Shaping a minibinder against a DUF2268 protein

An exposed phenylalanine near the N terminus marks one end of this site on the DUF2268 domain-containing protein from Megamonas hypermegale. It sits among basic side chains, and from it a strip of leucine, alanine and isoleucines runs along a helix to a loop carrying another leucine. The binder is a 67-residue minibinder that lays two helices along this strip. All structures here are computed rather than measured, and each change in binding reflects how a model rates that variant's predicted interface.

Target sequence: MKIFRLKLALNIELINLSIKYNTNLPKLVLGKKEGPYIGHYDYLNHVILLDPNKLHGQKEFFNALHHEFRHHWQWTHRHKDYMWWMDHYDELYKELYWFAPIEIDARLFASNKESYNGEVFDILPIEKVEQAYQQGFLMDACKSLADVLAQNY

Starting binder: MEKEYLLRLFRRMVRLIRRMRDRRNEEDLERIKSIFREGLIEFAEDVGDDPDEILAEVEEAVEEEEE

This is the structural model for those sequences.
């Protein structure tokens, strides 16, 4: 498939997502991404970057798009939750990345879409995140969230 | 099959633009239109056609589907 056809299909999906979930339209860029990650959401510029050299086939591109779009949704509709994690990300990266509620939410959205209820921020709201962080139980709280959601998804 | 798939995508985009004309901020709508125009131009170059003629055909097909 020529790259322009893929980019067009992804942009149409992105437009549909922005309508369905009531967000402004983020920009899609297909380009090289340094580091280990397949895609990236730049919350400062509202850009979704997908690396075509790390993604194979339309299904992987759509899954990656949904994942990064979910971060744009979080920035838009769960702003305090999203920004708390961005503000603490470098500090917590080594131990918590896979279990961060914003990443659990994005993975479940990408894998389940309409059947995912989006309840991560109801089960572990920002107030409880902050409390667990101050009390030294944040990793346990995040892993417990993951266990609860695994029973449902 | 690729050509027909892309024509269906363009028809879907026309319907999206028309539906959102009054419901989206101007910046987002212009970016959606720009995405459509860029895709249409590249498609026209790929198949060797005039993008204005493809646009007219797509818009006419959308009008017929809505009747």
């Amino acid at each position: 498939m020529k790259i322009f056809r893929l980019k067009l299909a992804l942009n149409i999906e992105l437009i549909n997502l922005s309508i369905k979930y009531n967000t402004n339209l983020p920009k899609l860029v297909l380009g090289k991404k340094e580091g280990p990650y397949i895609g990236h959401y730049d919350y400062l510029n509202h850009v979704i970057l997908l690396d075509p050299n790390k993604l194979h086939g339309q299904k992987e591109f759509f899954n990656a798009l949904h994942h990064e779009f979910r971060h744009h949704w979080q920035w838009t509709h769960r702003h305090k939750d999203y920004m708390w994690w961005m503000d603490h990300y470098d500090e917590l990266y080594k131990e918590l990345y896979w279990f961060a509620p914003i990443e659990i939410d994005a993975r479940l959205f990408a894998s389940n879409k309409e059947s995912y209820n989006g309840e991560v921020f109801d089960i572990l709201p920002i107030e409880k995140v902050e409390q667990a962080y101050q009390q030294g139980f944040l990793m346990d709280a995040c892993k417990s969230l993951a266990d609860v959601l695994a029973q449902n998804y | 099959m690729e050509k027909e798939y892309l024509l269906r995508l363009f028809r879907r985009m026309v319907r999206l633009i028309r539906r959102m004309r009054d419901r989206r901020n101007e910046e987002d709508l212009e970016r959606i239109k720009s995405i459509f125009r860029e895709g249409l131009i590249e498609f026209a170059e790929d198949v060797g056609d005039d993008p204005d003629e493809i646009l007219a055909e797509v818009e006419e097909a959308v009008e017929e589907e809505e009747e």

In the starting model, the binder's first helix follows the hydrophobic strip. Its Glu2 pairs with target Arg5, while its Leu6, Leu9, Phe10, Met13 and Met20 cover the target from Phe4 to Ile19. Binder Arg24, in the connecting loop, forms hydrogen bonds where the target helix ends. The second helix runs back the other way, with Asp28, Arg31 and Ile32 around target Leu25, Ile35 on target Asn11, and Glu42 and Asp46 beside target Phe4. Each round makes one or two replacements in the best design so far.

The first round tries E2D, at the start of the first helix, and predicted binding is essentially unchanged. Aspartate keeps the charge but is a methylene shorter, and it loses the salt bridge that glutamate makes with target Arg5. Binder Met1 comes to rest against that arginine instead. Either this compensates or the bridge is worth little. Glu2 stays.

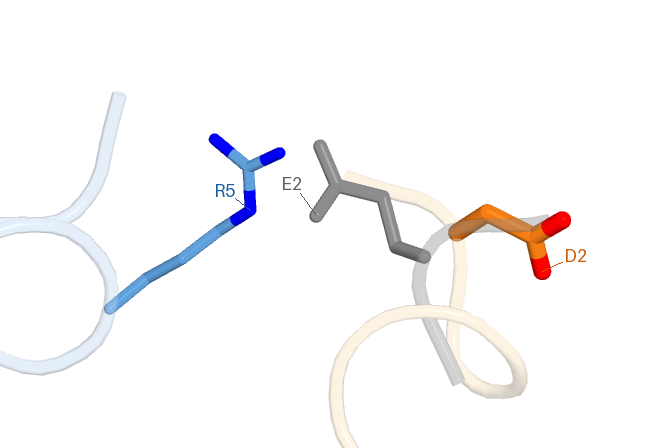
E2D beside target Arg5, with the old side chain in gray, the new one in orange and the target in blue. Throughout, dashed lines are the polar contacts of just the one model drawn; the description keeps to bonds found in a majority of the models.

Next come I35N and F43M, both in the second helix, and together they are predicted to weaken binding severely. Binder Ile35 lies against target Asn11 beforehand, and Phe43 grazes target Phe4. The variant cannot be placed reliably on the target, so there are no new contacts to read. Putting a polar amide where an isoleucine was packed is a plausible cost, though the methionine may share the blame. Both are dropped.

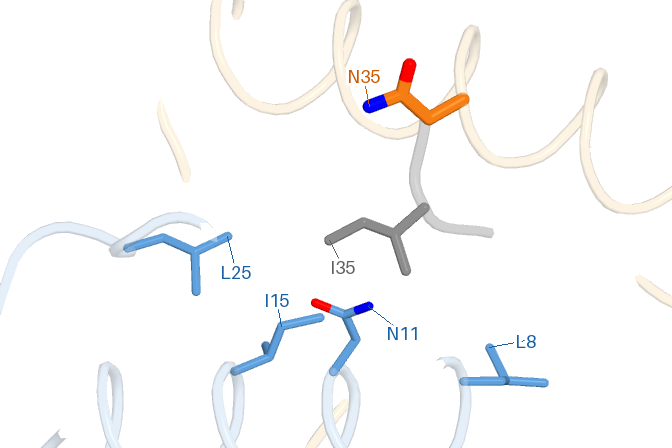
I35N, overlaid on the earlier design's pose, with target Leu8, Asn11, Ile15 and Leu25.

Pairing M13L with K33R makes no appreciable difference to predicted binding. In the first helix, leucine covers target Ile12 as methionine does, and neighboring binder Arg12 also comes against that isoleucine. Position 33, in the second helix, has no lasting target contact as either lysine or arginine. Both swaps conserve the chemistry, and neither is kept.

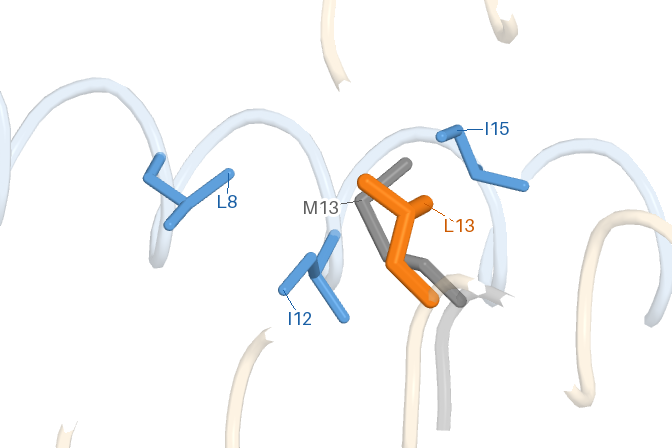
M13L with target Leu8, Ile12 and Ile15.

E2V with E42R is predicted to weaken binding sharply. Valine cannot reproduce the salt bridge from binder Glu2 to target Arg5, and arginine reverses the charge of a side chain lying on target Phe4. With target Lys2, Arg5 and Lys7 all in this region, removing two acids and adding a base may be electrostatically unfavorable. That remains an inference, since the variant has no dependable pose, and the starting design stands.

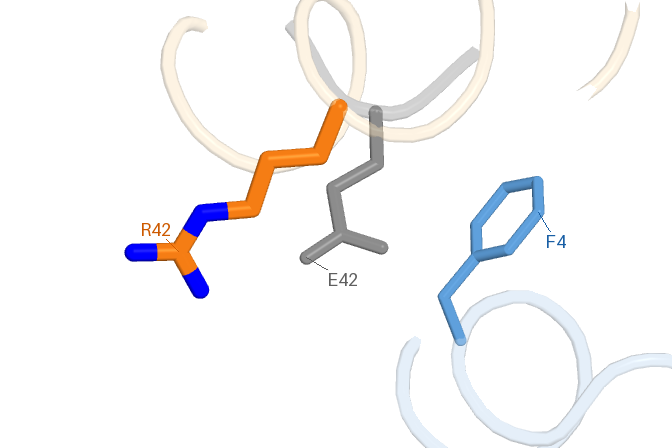
E42R, superimposed on the earlier design's pose, next to target Phe4.

L9W and D28N, one in each helix, are also predicted to weaken binding greatly. Binder Leu9 sits in the middle of the strip, on target Leu8, Ala9 and Ile12, where an indole may be too bulky. Binder Asp28 hydrogen bonds to the backbone of target Leu25, and a neutral amide may do that less well. The model finds no convincing arrangement for this complex, leaving both explanations open, and the pair is discarded.

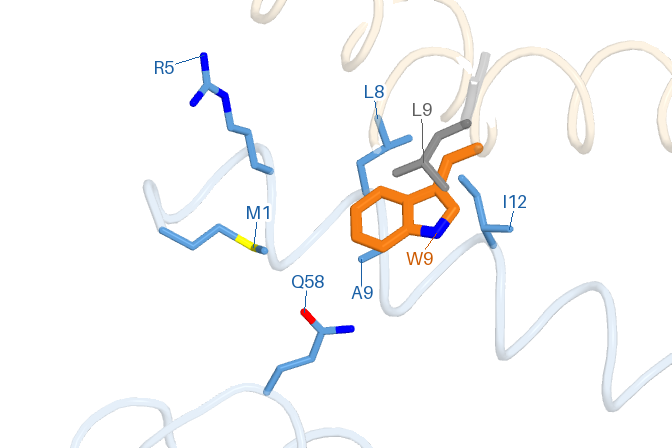
L9W among target residues including Arg5, Leu8, Ala9 and Ile12.

The following round combines R24G in the loop with R31S in the second helix, and is predicted to strengthen binding. The local contacts would not suggest it. Glycine gives up the arginine's hydrogen bonds to target Ser18 and Thr23, while serine loses those to the backbone of target Leu25 and Pro26 and only brushes Leu25. Binder Asp46 also loses its salt bridge to target Arg5. However, binder Met13 now reaches target Leu8 and Ile15, and binder Tyr5 meets target Arg5. Perhaps a more flexible, less crowded turn lets the first helix settle along the strip. Both replacements are carried forward.

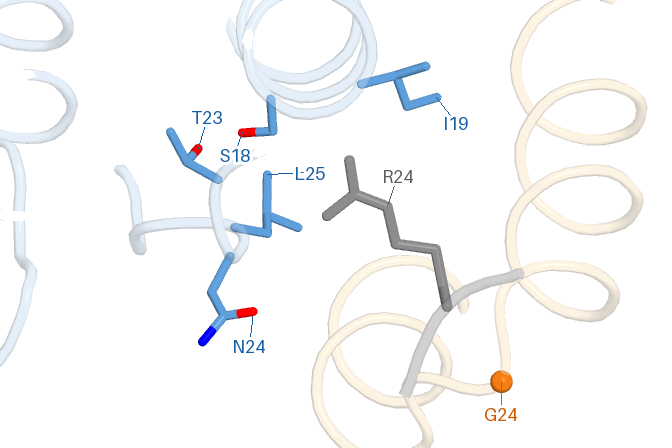
R24G with target Ser18, Ile19, Thr23, Asn24 and Leu25.

On its own, F10L in the first helix is predicted to strengthen binding. The phenylalanine rests on target Leu8, whereas the leucine only skims it, and binder Asp46 picks up contact with target Phe4. A smaller hydrophobic residue may let the two helices seat better, even though it touches the target less itself. Leu10 joins the best design so far.

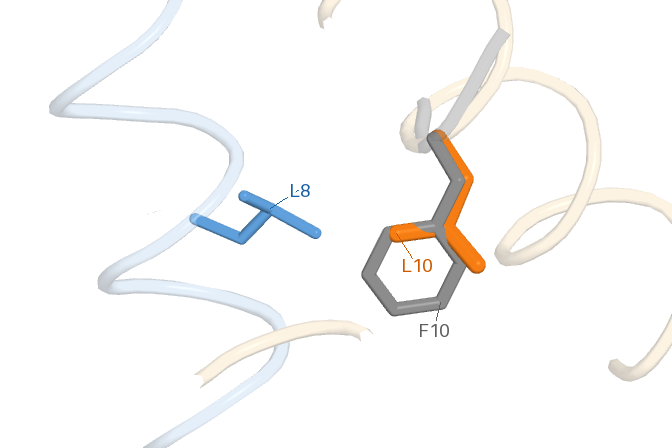
F10L beside target Leu8.

With D28S and F43L, at opposite ends of the second helix's contact face, binding is predicted to weaken markedly. Binder Asp28 lies against target Asn24 and Leu25 and hydrogen bonds to the Leu25 backbone. Serine loses that bond and nearly all of the contact, and binder Met13 comes away from target Ile15. Position 43 stays at the margin of target Phe4 with either residue. The contacts point toward the serine, without isolating it, and neither replacement is retained.

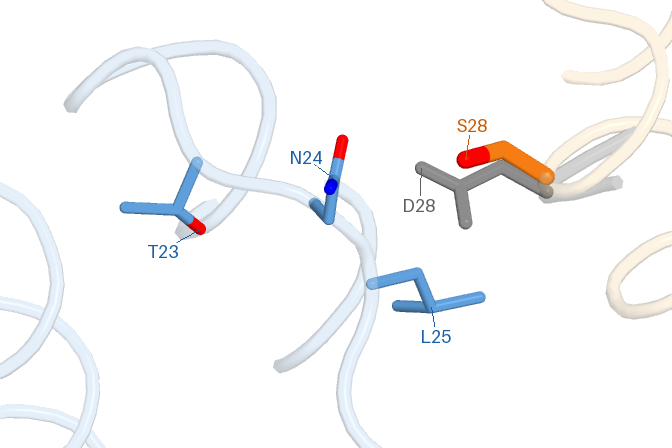
D28S with target Thr23, Asn24 and Leu25.

L16A in the first helix and E42I in the second are predicted to weaken binding by a wide margin. Binder Leu16 spans target Ile12 and Ile15, but alanine reaches only Ile15. The new Ile42 touches target Met1 as well as Phe4, while binder Leu6 and Asp46 both lose Phe4. New contacts elsewhere, including a hydrogen bond from binder Arg19 to target Asn16, do not make up the difference. Thinner cover on the strip and disturbed packing around Phe4 could both contribute. The pair is set aside.

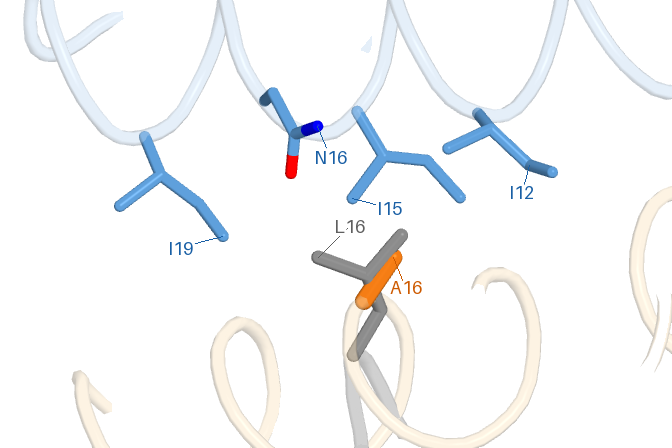
L16A facing target Ile12, Ile15, Asn16 and Ile19.

S31K and E42N, both in the second helix, are predicted to strengthen binding. Lysine is long enough to lie along target Leu25 and hydrogen bond to its backbone, recovering part of what the original arginine did. Asparagine keeps the glutamate's contact with target Phe4, so position 42 evidently need not be acidic. The visible gain is at Lys31, but the two arrive together and are kept together.

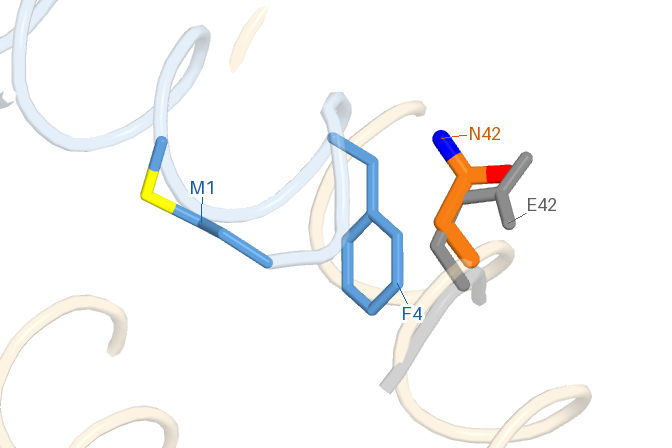
E42N with target Met1 and Phe4.

For L9F with I35L, the prediction is much weaker binding. Binder Phe9 touches the same target Leu8, Ala9 and Ile12 as the leucine, and binder Leu35 still meets target Asn11. The losses are farther off, where binder Leu6 leaves target Phe4 and binder Glu38 loses a salt bridge to target Lys7. Extra bulk or altered branching in the middle of the interface may shift the helices enough to loosen their other contacts. Leu9 and Ile35 remain.

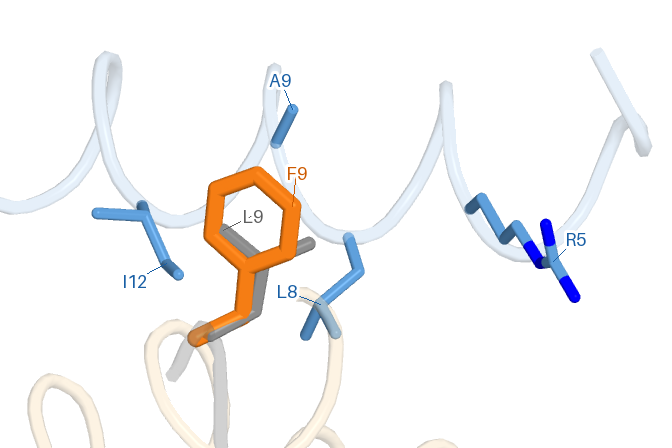
L9F with target Arg5, Leu8, Ala9 and Ile12.

M13V alone leaves predicted binding about where it was. Binder Met13 spreads over target Leu8, Ile12 and Ile15, while the shorter valine touches only Ile12. The methionine's extra reach therefore seems dispensable, which also cautions against crediting it for the gain with R24G and R31S. The design keeps Met13.

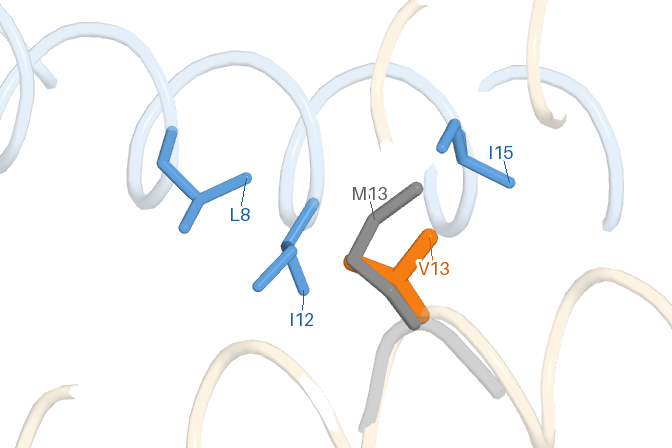
M13V opposite target Leu8, Ile12 and Ile15.

A single replacement early in the first helix, L6T, is predicted to strengthen binding. Leucine lies against target Phe4 and Arg5, whereas threonine forms a hydrogen bond to Arg5. Binder Leu10 now settles onto target Leu8, and binder Phe43 onto target Phe4. A small hydroxyl-bearing side chain appears to suit this charged edge of the strip, and it probably leaves room for the neighboring hydrophobic residues to close in. Thr6 is adopted.

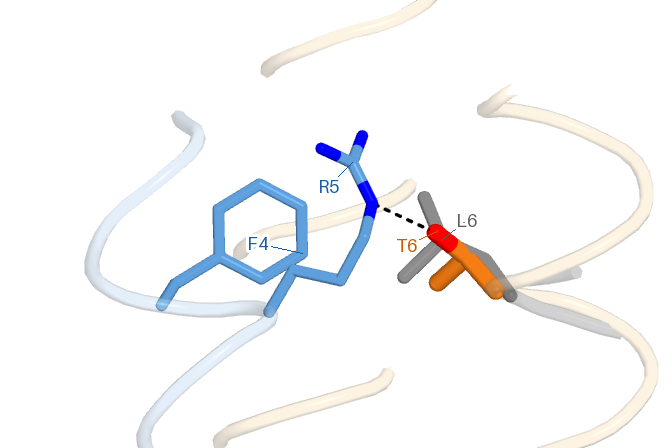
L6T beside target Phe4 and Arg5.

M13L returns, this time alone, and has little effect on predicted binding. Leucine holds target Leu8 and Ile12 but not Ile15, and binder Leu16 slips off Ile12. Methionine, valine and leucine all cover target Ile12, which may be most of what this position has to do. The best design so far is unchanged.

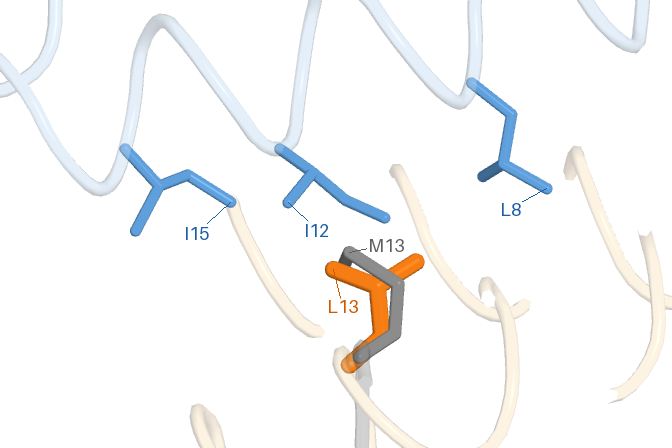
M13L against target Leu8, Ile12 and Ile15.

Lengthening an acid in the second helix with D46E is predicted neither to strengthen nor to weaken binding noticeably. Aspartate already touches target Phe4 and pairs with target Arg5. Glutamate does both and adds a salt bridge to target Lys2. An exposed ion pair between flexible side chains often yields little, which may be the case here. Asp46 is retained.

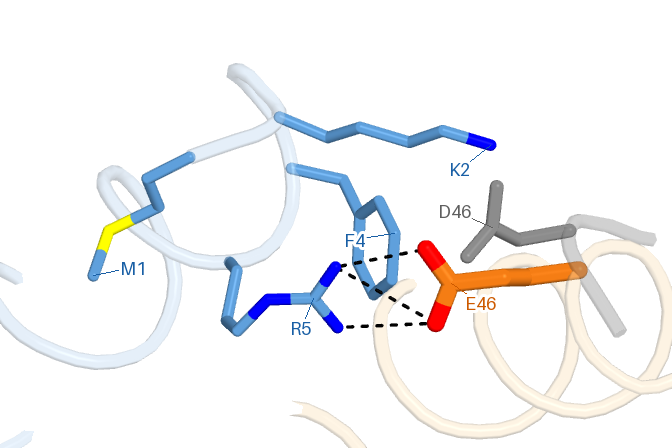
D46E with target Met1, Lys2, Phe4 and Arg5.

Combining D28S with I35V, both in the second helix, is predicted to weaken binding. Serine again loses the aspartate's hydrogen bond to the backbone of target Leu25 and makes only glancing contact with target Asn24 and Leu25. Valine still rests on target Asn11, with one carbon fewer than isoleucine. The recurring loss at the target loop suggests that binder Asp28 matters, although it has not been changed alone and the smaller valine may contribute. Both replacements are left behind.

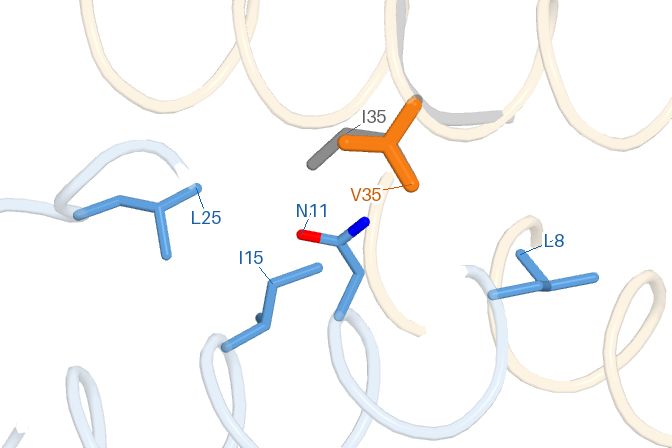
I35V with target Leu8, Asn11, Ile15 and Leu25.

With E66L, in the binder's C-terminal tail, predicted binding stays level. Neither glutamate nor leucine makes a persistent contact with the target, so the added hydrophobic surface has no apparent partner. The replacement is not taken up.

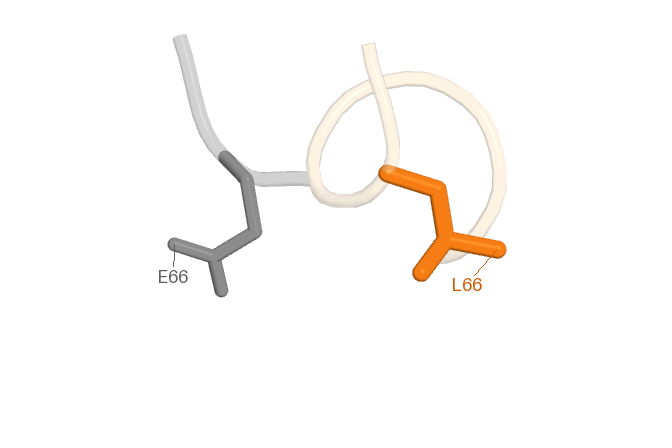
E66L, with the old binder overlaid on the new pose and no target residue near enough to draw.

The best design overall is the one reached with L6T. It differs from the start by L6T, F10L, R24G, R31K and E42N, has a confidently modelled interface, and is predicted to bind far more strongly.

Final binder: MEKEYTLRLLRRMVRLIRRMRDRGNEEDLEKIKSIFREGLINFAEDVGDDPDEILAEVEEAVEEEEE

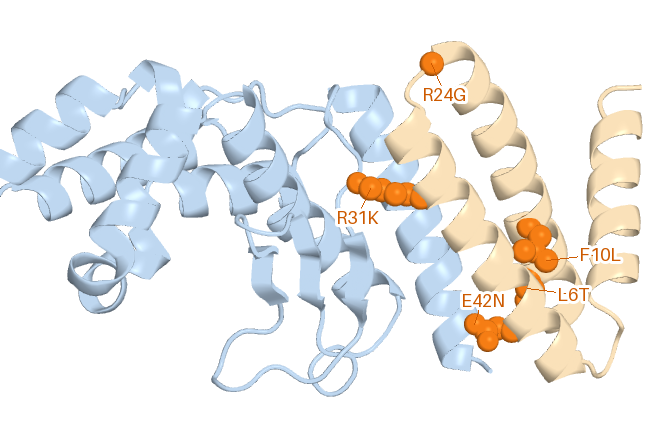
The final complex, with the target in pale blue, the binder in pale orange and the side chains that differ from the start as orange spheres.

The predictions favor medium-sized aliphatic side chains over the strip formed by target Leu8, Ala9, Ile12, Ile15 and Ile19. Binder Leu9, Leu10, Met13, Leu16, Met20 and Ile32 supply them, with Ile35 alongside on target Asn11. Leucine is preferred to phenylalanine at position 10, and position 13 accepts methionine, leucine or valine. At target Leu25, the favored binder reaches the backbone with Asp28 and Lys31, following a glycine in its own loop. Around target Phe4 and its basic neighbors, it offers a small hydrogen-bonding Thr6, Asn42 and Phe43 against the ring, and acids at positions 2, 38 and 46. The predictions argue against an aromatic at binder position 9, alanine at 16, giving up Asp28 or Ile35, and arginine or isoleucine at 42, though each of these warnings comes from paired replacements.